# Substitutions in a nanobody designed against a YceI family protein

The starting design was a 121-residue nanobody (VHH) modelled against the side of a YceI family protein from Pseudomonadota, using framework residues as well as its CDRs.

Target sequence: MTHTALTRSTLAAALALGLAGPAQAIEYGTLDTTASKVGFRYTQMGVTLDGQFKQFSAQLRFDPARPEAASTTFEVPLAGIDTGSPEGDDEVKAKTWFDTANHPVARFVSSAVKPLGGNRFEVTGELSIKGKTRPVSFPVTYTPGAPTATFEGALPLRRGDFAIGEGDWASFDIVANNVVVVFHLIAKPLAQ

Starting binder: EVQLVESGGGLVQPGGSLRLSCAASGRTFRLYIMGWFRQAPGKGRELVASIIWINGRTYYPDSVEGRFTISRDNAKRMVYLQMNSLRAEDTAVYYCAAEGSTPTRPSALYWGQGTQVTVSS

Predicted complex (target, then binder):
Amino acid sequence: MTHTALTRSTLAAALALGLAGPAQAIEYGTLDTTASKVGFRYTQMGVTLDGQFKQFSAQLRFDPARPEAASTTFEVPLAGIDTGSPEGDDEVKAKTWFDTANHPVARFVSSAVKPLGGNRFEVTGELSIKGKTRPVSFPVTYTPGAPTATFEGALPLRRGDFAIGEGDWASFDIVANNVVVVFHLIAKPLAQ
Amino acid sequence: EVQLVESGGGLVQPGGSLRLSCAASGRTFRLYIMGWFRQAPGKGRELVASIIWINGRTYYPDSVEGRFTISRDNAKRMVYLQMNSLRAEDTAVYYCAAEGSTPTRPSALYWGQGTQVTVSS
């Protein structure tokens, strides 16, 4: 670079010199589903129990330099639910629970990402389960890494808002209304 | 079909004790969790104890913790509720509930008919 040539390349040269620092940020766009986990905690007759979703996918764009421009669409095929027993898995797929024959996929679509400081973000969007769509908002902790990043958080839900568990199950004193989705997501750099 | 039958209710003075029993019967009935609920007149149903069948893990709400004990006998397919230091507010119909499976239903909730407990001086 020559300083006497700035007239014809001034803007490009100045920008190249001025942008070396933040241009090192990696945009993340691909989940490592083998390394990632999506679980849930629920309460049955007062006892707290754990389950998981064995299958999930996401379309993700996250640039740490522009976190408010981030977006995600997250999908969970409910056939992969693991309640801890085969009988429980069959029951929660039934019409009175998830009704997976008619509603096979739970989906979250983000609409806003707001910095909270300290690599924490409030993620807002719409959650669709069993044909019902509800707005949700929850904090996510971002941990940078090379080459992968980690996103962790918890999403408290009320299953009654989605008609999950009808009839006798809607009384909430057998299976509690509150359910917490807990996630630990590993994201890879966006492929070029 | 699964059937739950409670017994052991009755009249008792404040500070007294009672032991409730619940027998689970039915062809090819696998138990997952059993619990005791109570319902006083004009009030909602309240969980008072539960036990996970396979590992014996228990739960009690604050209103009865330290006074009530749930236990099970796997061989007899029985669950028990030992109620000590009984109070007037423990007066209710006590119901046994179970979640379990049969060959025709992979998971279902079953209720007993109830047994009356009356605590009065």

Numbering is sequential along each chain, rather than by an antibody scheme. All structures and binding outcomes here were computed, not measured.

The binder's I33, F37, L47 and S50 surrounded target M45, and CDR2 lay along target G46 to T48. CDR1 and CDR3 met a target helix carrying E87, D90 and E91. CDR3 and the framework covered target W169 and I174, while binder R45 formed a salt bridge with target D173.

## S50H+R57N+P106R

In CDR2, S50 touched target M45 and hydrogen-bonded to its backbone, while R57 lay against target V47 and bonded to the backbone of T48. P106 in CDR3 contacted target E87 and D90.

The binder with S50H+R57N+P106R was predicted to underperform the starting design by a wide margin. No reliable pose emerged. Histidine may have crowded target M45, but the three effects could not be separated.

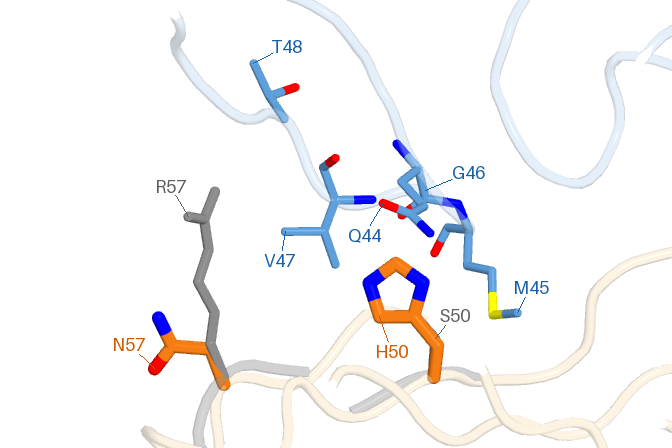
S50H and R57N laid onto the earlier pose near target Q44 to T48, with old side chains gray, new ones orange and target residues blue. Only one of the repeated predictions is pictured each time, with dashes for its possible hydrogen bonds; the text goes by what most predictions agree on, which may be fewer bonds.

## E99I

E99 in CDR3 hydrogen-bonded to target Q44 and rested against W169.

The E99I variant's affinity was estimated to be higher than the starting design's, making it the current lead. Isoleucine gave up the hydrogen bond but packed against target Q44, M45 and W169. A nonpolar side chain probably suited this greasy spot better than a carboxylate, which is costly to strip of water.

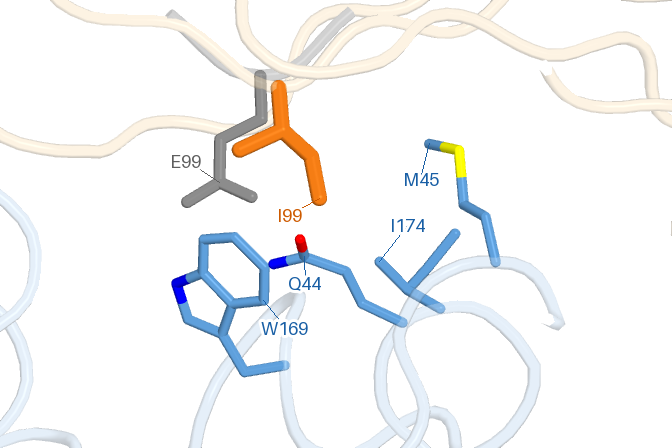
E99I with target Q44, M45, W169 and I174.

## S107L

S107 in CDR3 sat against E91 on the target helix.

Predicted target engagement improved with S107L, which joined E99I in the current lead. Leucine kept the contact, and binder Y32 gained a hydrogen bond to target E87. The larger side chain may have covered more of the glutamate's aliphatic stem and settled the binder against the helix.

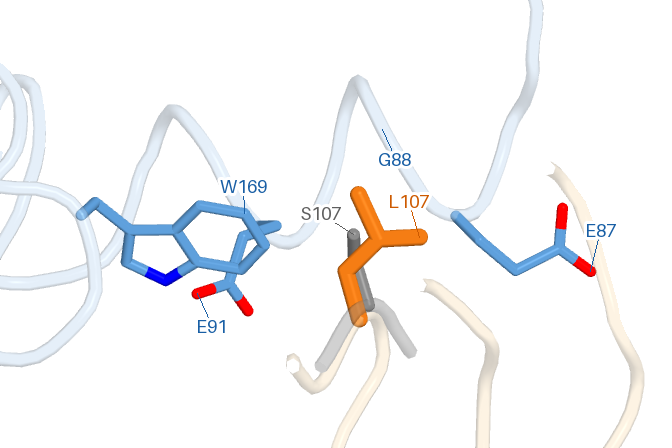
S107L with target E87, G88, E91 and W169.

## Y59N

Y59 in CDR2 lay over target G46.

Set against the current lead, Y59N was a weaker predicted binder and was dropped. Asparagine still touched G46 and added a hydrogen bond to its backbone. Binder S101 gained contact with target E87, but R57 lost its packing on target V47. The new bond apparently did not make up for losing a broad ring over the glycine.

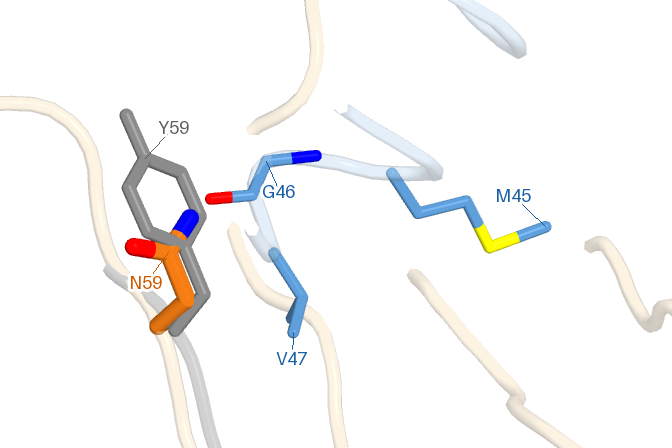
Y59N with target M45, G46 and V47.

## A108L

A108 in CDR3 only grazed target W169.

The binder with A108L was predicted to underperform the current lead, so alanine stayed. Leucine made no more of the tryptophan than alanine had, and the contacts did not explain the decline.

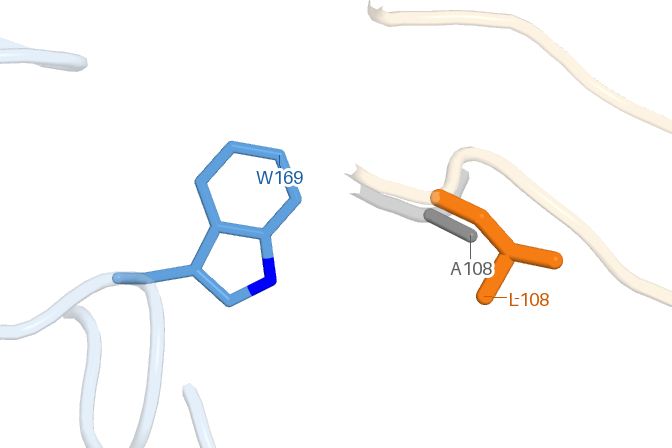
A108L with target W169.

## S50M+Y59S+L107Y

In CDR2, S50 bonded to the backbone of target M45 and Y59 covered target G46. L107 in CDR3 rested on target E91.

This variant's affinity was estimated to be far lower than the current lead's, and it could not be placed confidently on the target. Methionine removed the hydroxyl at 50 and serine removed the ring at 59. Either could have mattered, as could the tyrosine.

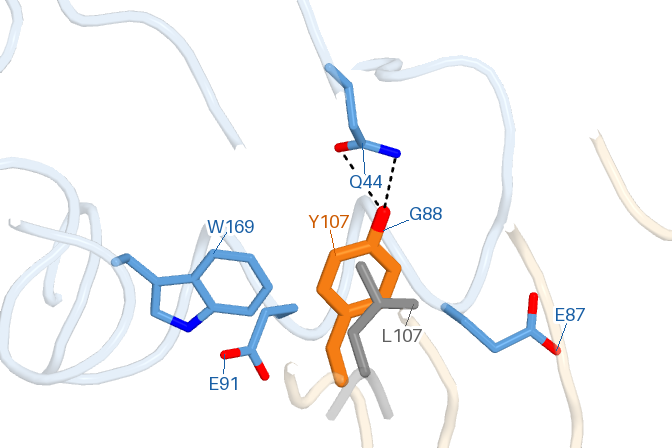
L107Y with target Q44, E87, G88, E91 and W169.

## R30K+Y32F+I52T

Both CDR1 residues engaged target E87, R30 through a salt bridge and Y32 through packing and a hydrogen bond. I52 in CDR2 touched target V47.

Modelled engagement improved, and all three substitutions entered the current lead. K30 kept the salt bridge, F32 kept the packing without the hydrogen bond, and T52 still touched target V47. Binder I33 now reached V47 too, perhaps because the smaller threonine left room. No single substitution could be credited.

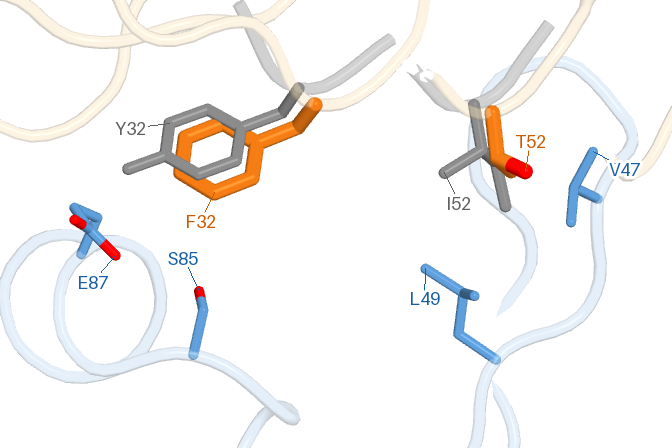
Y32F and I52T with target V47, L49, S85 and E87.

## I54A+T58K+A108V

I54 and T58 in CDR2 had no consistent target contact, and A108 in CDR3 just brushed target W169.

Set against the current lead, this variant was an equivalent binder in the predictions and was not kept. A54 and K58 stayed clear of the target and V108 remained marginal, which probably explains the tolerance. Binder P106 picked up contacts with target E87 and E91 without evident benefit.

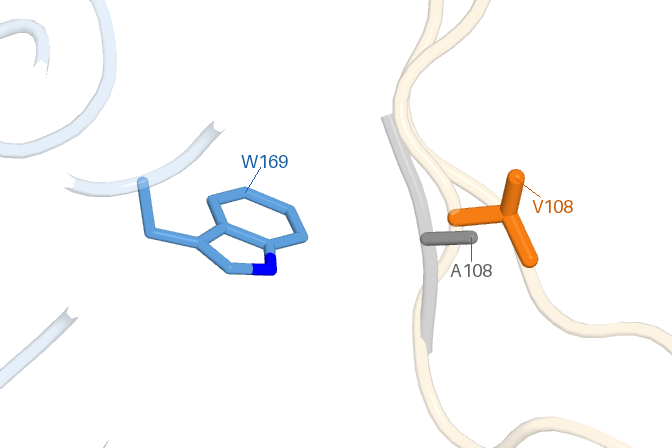
A108V with target W169.

## S101D

S101 in CDR3 made only glancing contact with target E87.

The binder with S101D was predicted to fall far short of the current lead. Aspartate pressed against E87, bringing two negative charges together. Binder F32 lost its packing on that glutamate, although P106 gained some. Repulsion was the likely cause.

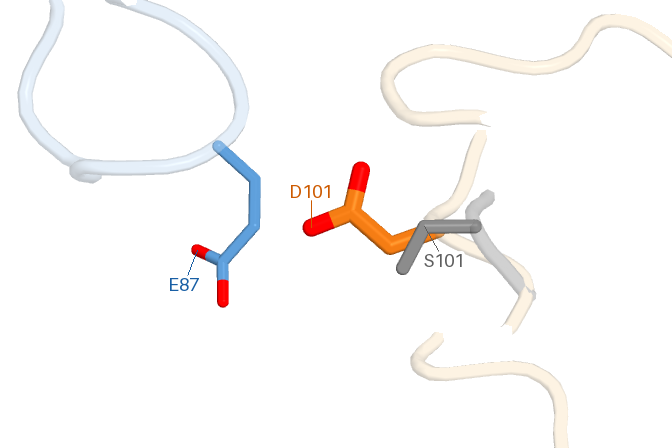
S101D with target E87.

## F32E

F32 in CDR1 packed against target E87.

The F32E variant's affinity was estimated to be close to the current lead's, and phenylalanine was retained. The packing disappeared and another carboxylate sat near E87, so the contacts did not account for the tolerance. Possibly the longer glutamate could turn toward solvent more easily than aspartate at 101.

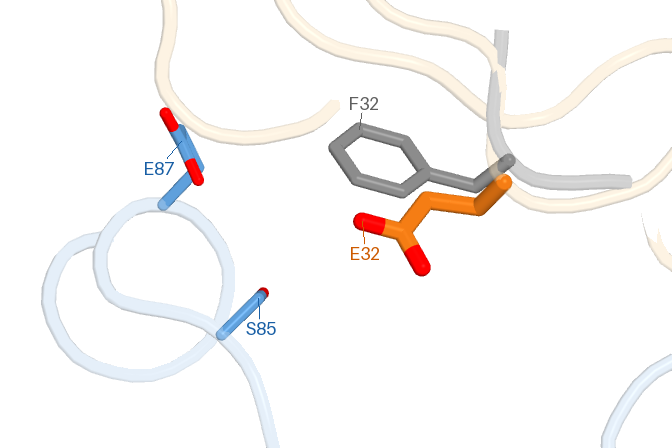
F32E with target S85 and E87.

## I33Y+R57S+I99S

I33 in CDR1 touched target Q44, M45 and V47, and R57 in CDR2 bonded to the backbone of target T48. I99 in CDR3 contacted target Q44, M45 and W169.

Predicted engagement was sharply reduced relative to the current lead, with no dependable pose. Adding bulk at 33, shortening 57 and removing nonpolar surface at 99 were all plausible causes, but were not separated here.

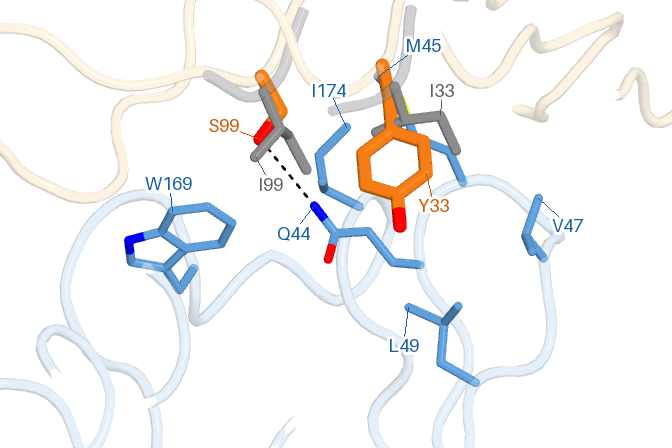
I33Y and I99S with target Q44, M45, V47, L49, W169 and I174.

## T104D

T104 in CDR3 made no lasting contact with the target.

Set against the current lead, T104D was predicted to bind equally well and was not carried forward. Aspartate also stayed off the target, suggesting that its charge was too distant to matter.

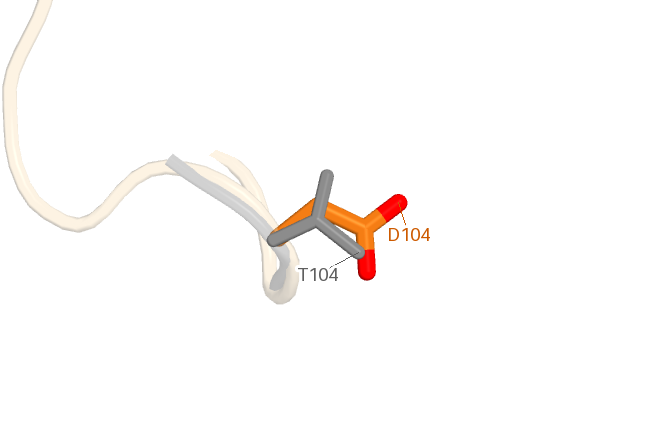
T104D, with no target residue close enough to be drawn.

## L107F

In the current lead, L107 of CDR3 touched target E87 and E91.

The binder with L107F was predicted to match that design, so leucine stayed. The ring kept both contacts and added target G88 and W169. Leucine may already have supplied most of the useful coverage.

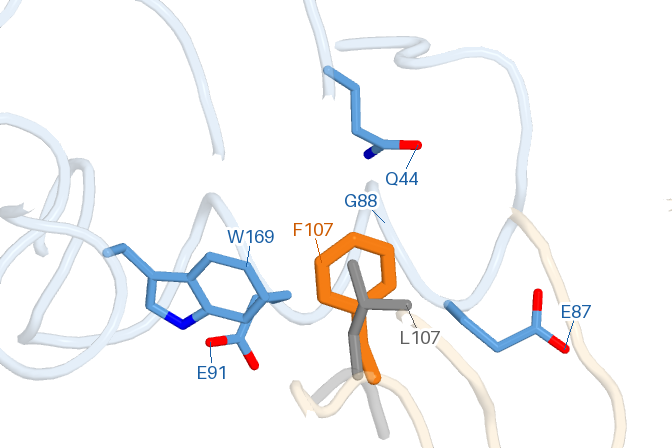
L107F with target Q44, E87, G88, E91 and W169.

## I99Q

I99 in CDR3 nestled among target Q44, M45 and W169.

The I99Q variant's affinity was estimated to be much lower than the current lead's. Glutamine hydrogen-bonded to target Q44 and touched Q44 and W169, but lost M45. Like the original glutamate, it fared worse than isoleucine, suggesting that nonpolar packing mattered more here than the hydrogen bond.

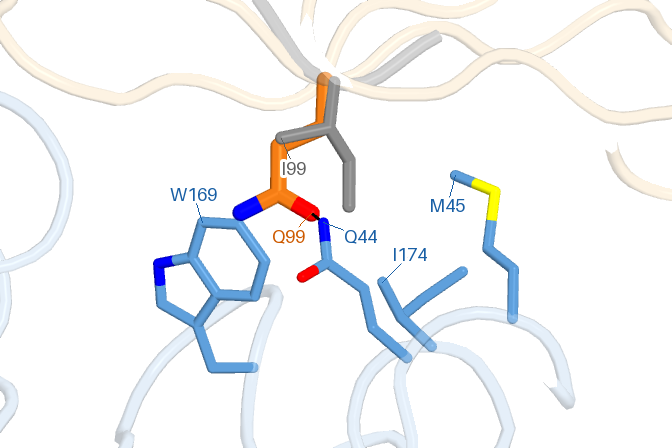
I99Q with target Q44, M45, W169 and I174.

## S101G

S101 in CDR3 sat at the fringe of target E87.

Computed engagement with S101G was comparable to the current lead's, and serine was kept. Glycine had no stable target contact, while binder P106 gained one with E87. Serine's side chain therefore seemed dispensable, pointing to aspartate's added charge or size as the earlier problem.

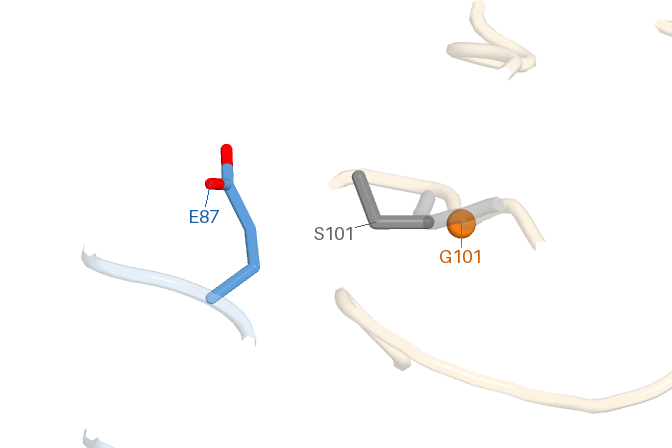
S101G with target E87.

## S50I

S50 in CDR2 packed against target M45 and hydrogen-bonded to its backbone.

Set against the current lead, S50I was a far weaker predicted binder, with no well-defined pose. Isoleucine cannot make that bond and probably crowded the site. Every design replacing S50 lost its pose, and this one showed that a substitution there alone was enough.

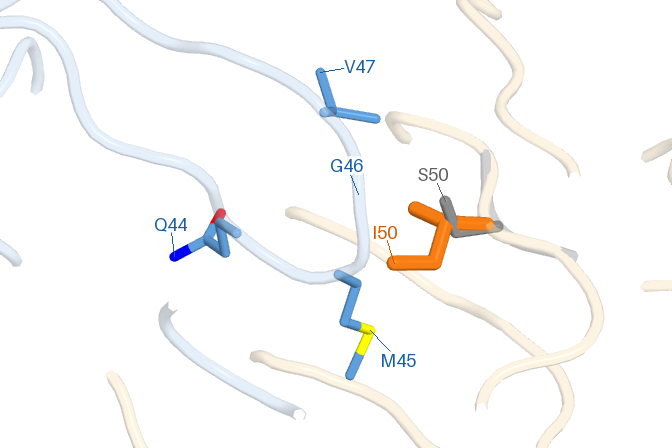
S50I laid onto the earlier pose near target Q44, M45, G46 and V47.

## The best design and what this target wants

The best design carried R30K+Y32F+I52T+E99I+S107L. It had a confidently modelled interface and was predicted to bind far better than the start.

Final binder: EVQLVESGGGLVQPGGSLRLSCAASGRTFKLFIMGWFRQAPGKGRELVASITWINGRTYYPDSVEGRFTISRDNAKRMVYLQMNSLRAEDTAVYYCAAIGSTPTRPLALYWGQGTQVTVSS

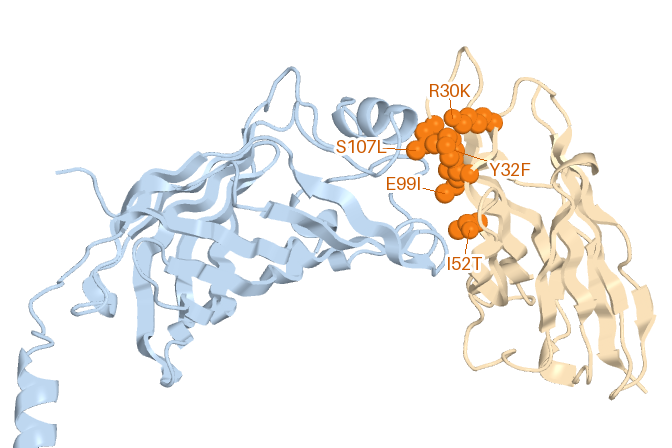
The final complex, with the target pale blue, the binder pale orange and side chains that differ from the start as orange spheres.

Around target M45, the predictions favored nonpolar packing from binder I99 and a small hydrogen-bonding serine at 50. They preferred tyrosine to asparagine at binder 59, over target G46, and leucine or phenylalanine at binder 107, against the acidic helix.

Binder K30 paired with target E87, I33 and T52 covered target V47, and R57 bonded to the backbone of target T48, though none was tested alone. Binder F37, R45, L47, L109 and W111 were never varied, and supplied contacts with target M45, S171, D173 and I174.

The predictions argued against bulk at binder 50, polar residues at 99, leucine at 108 and aspartate at 101. Negative charge was tolerated at 32 and 104, so its cost appeared to depend on exactly where it sat.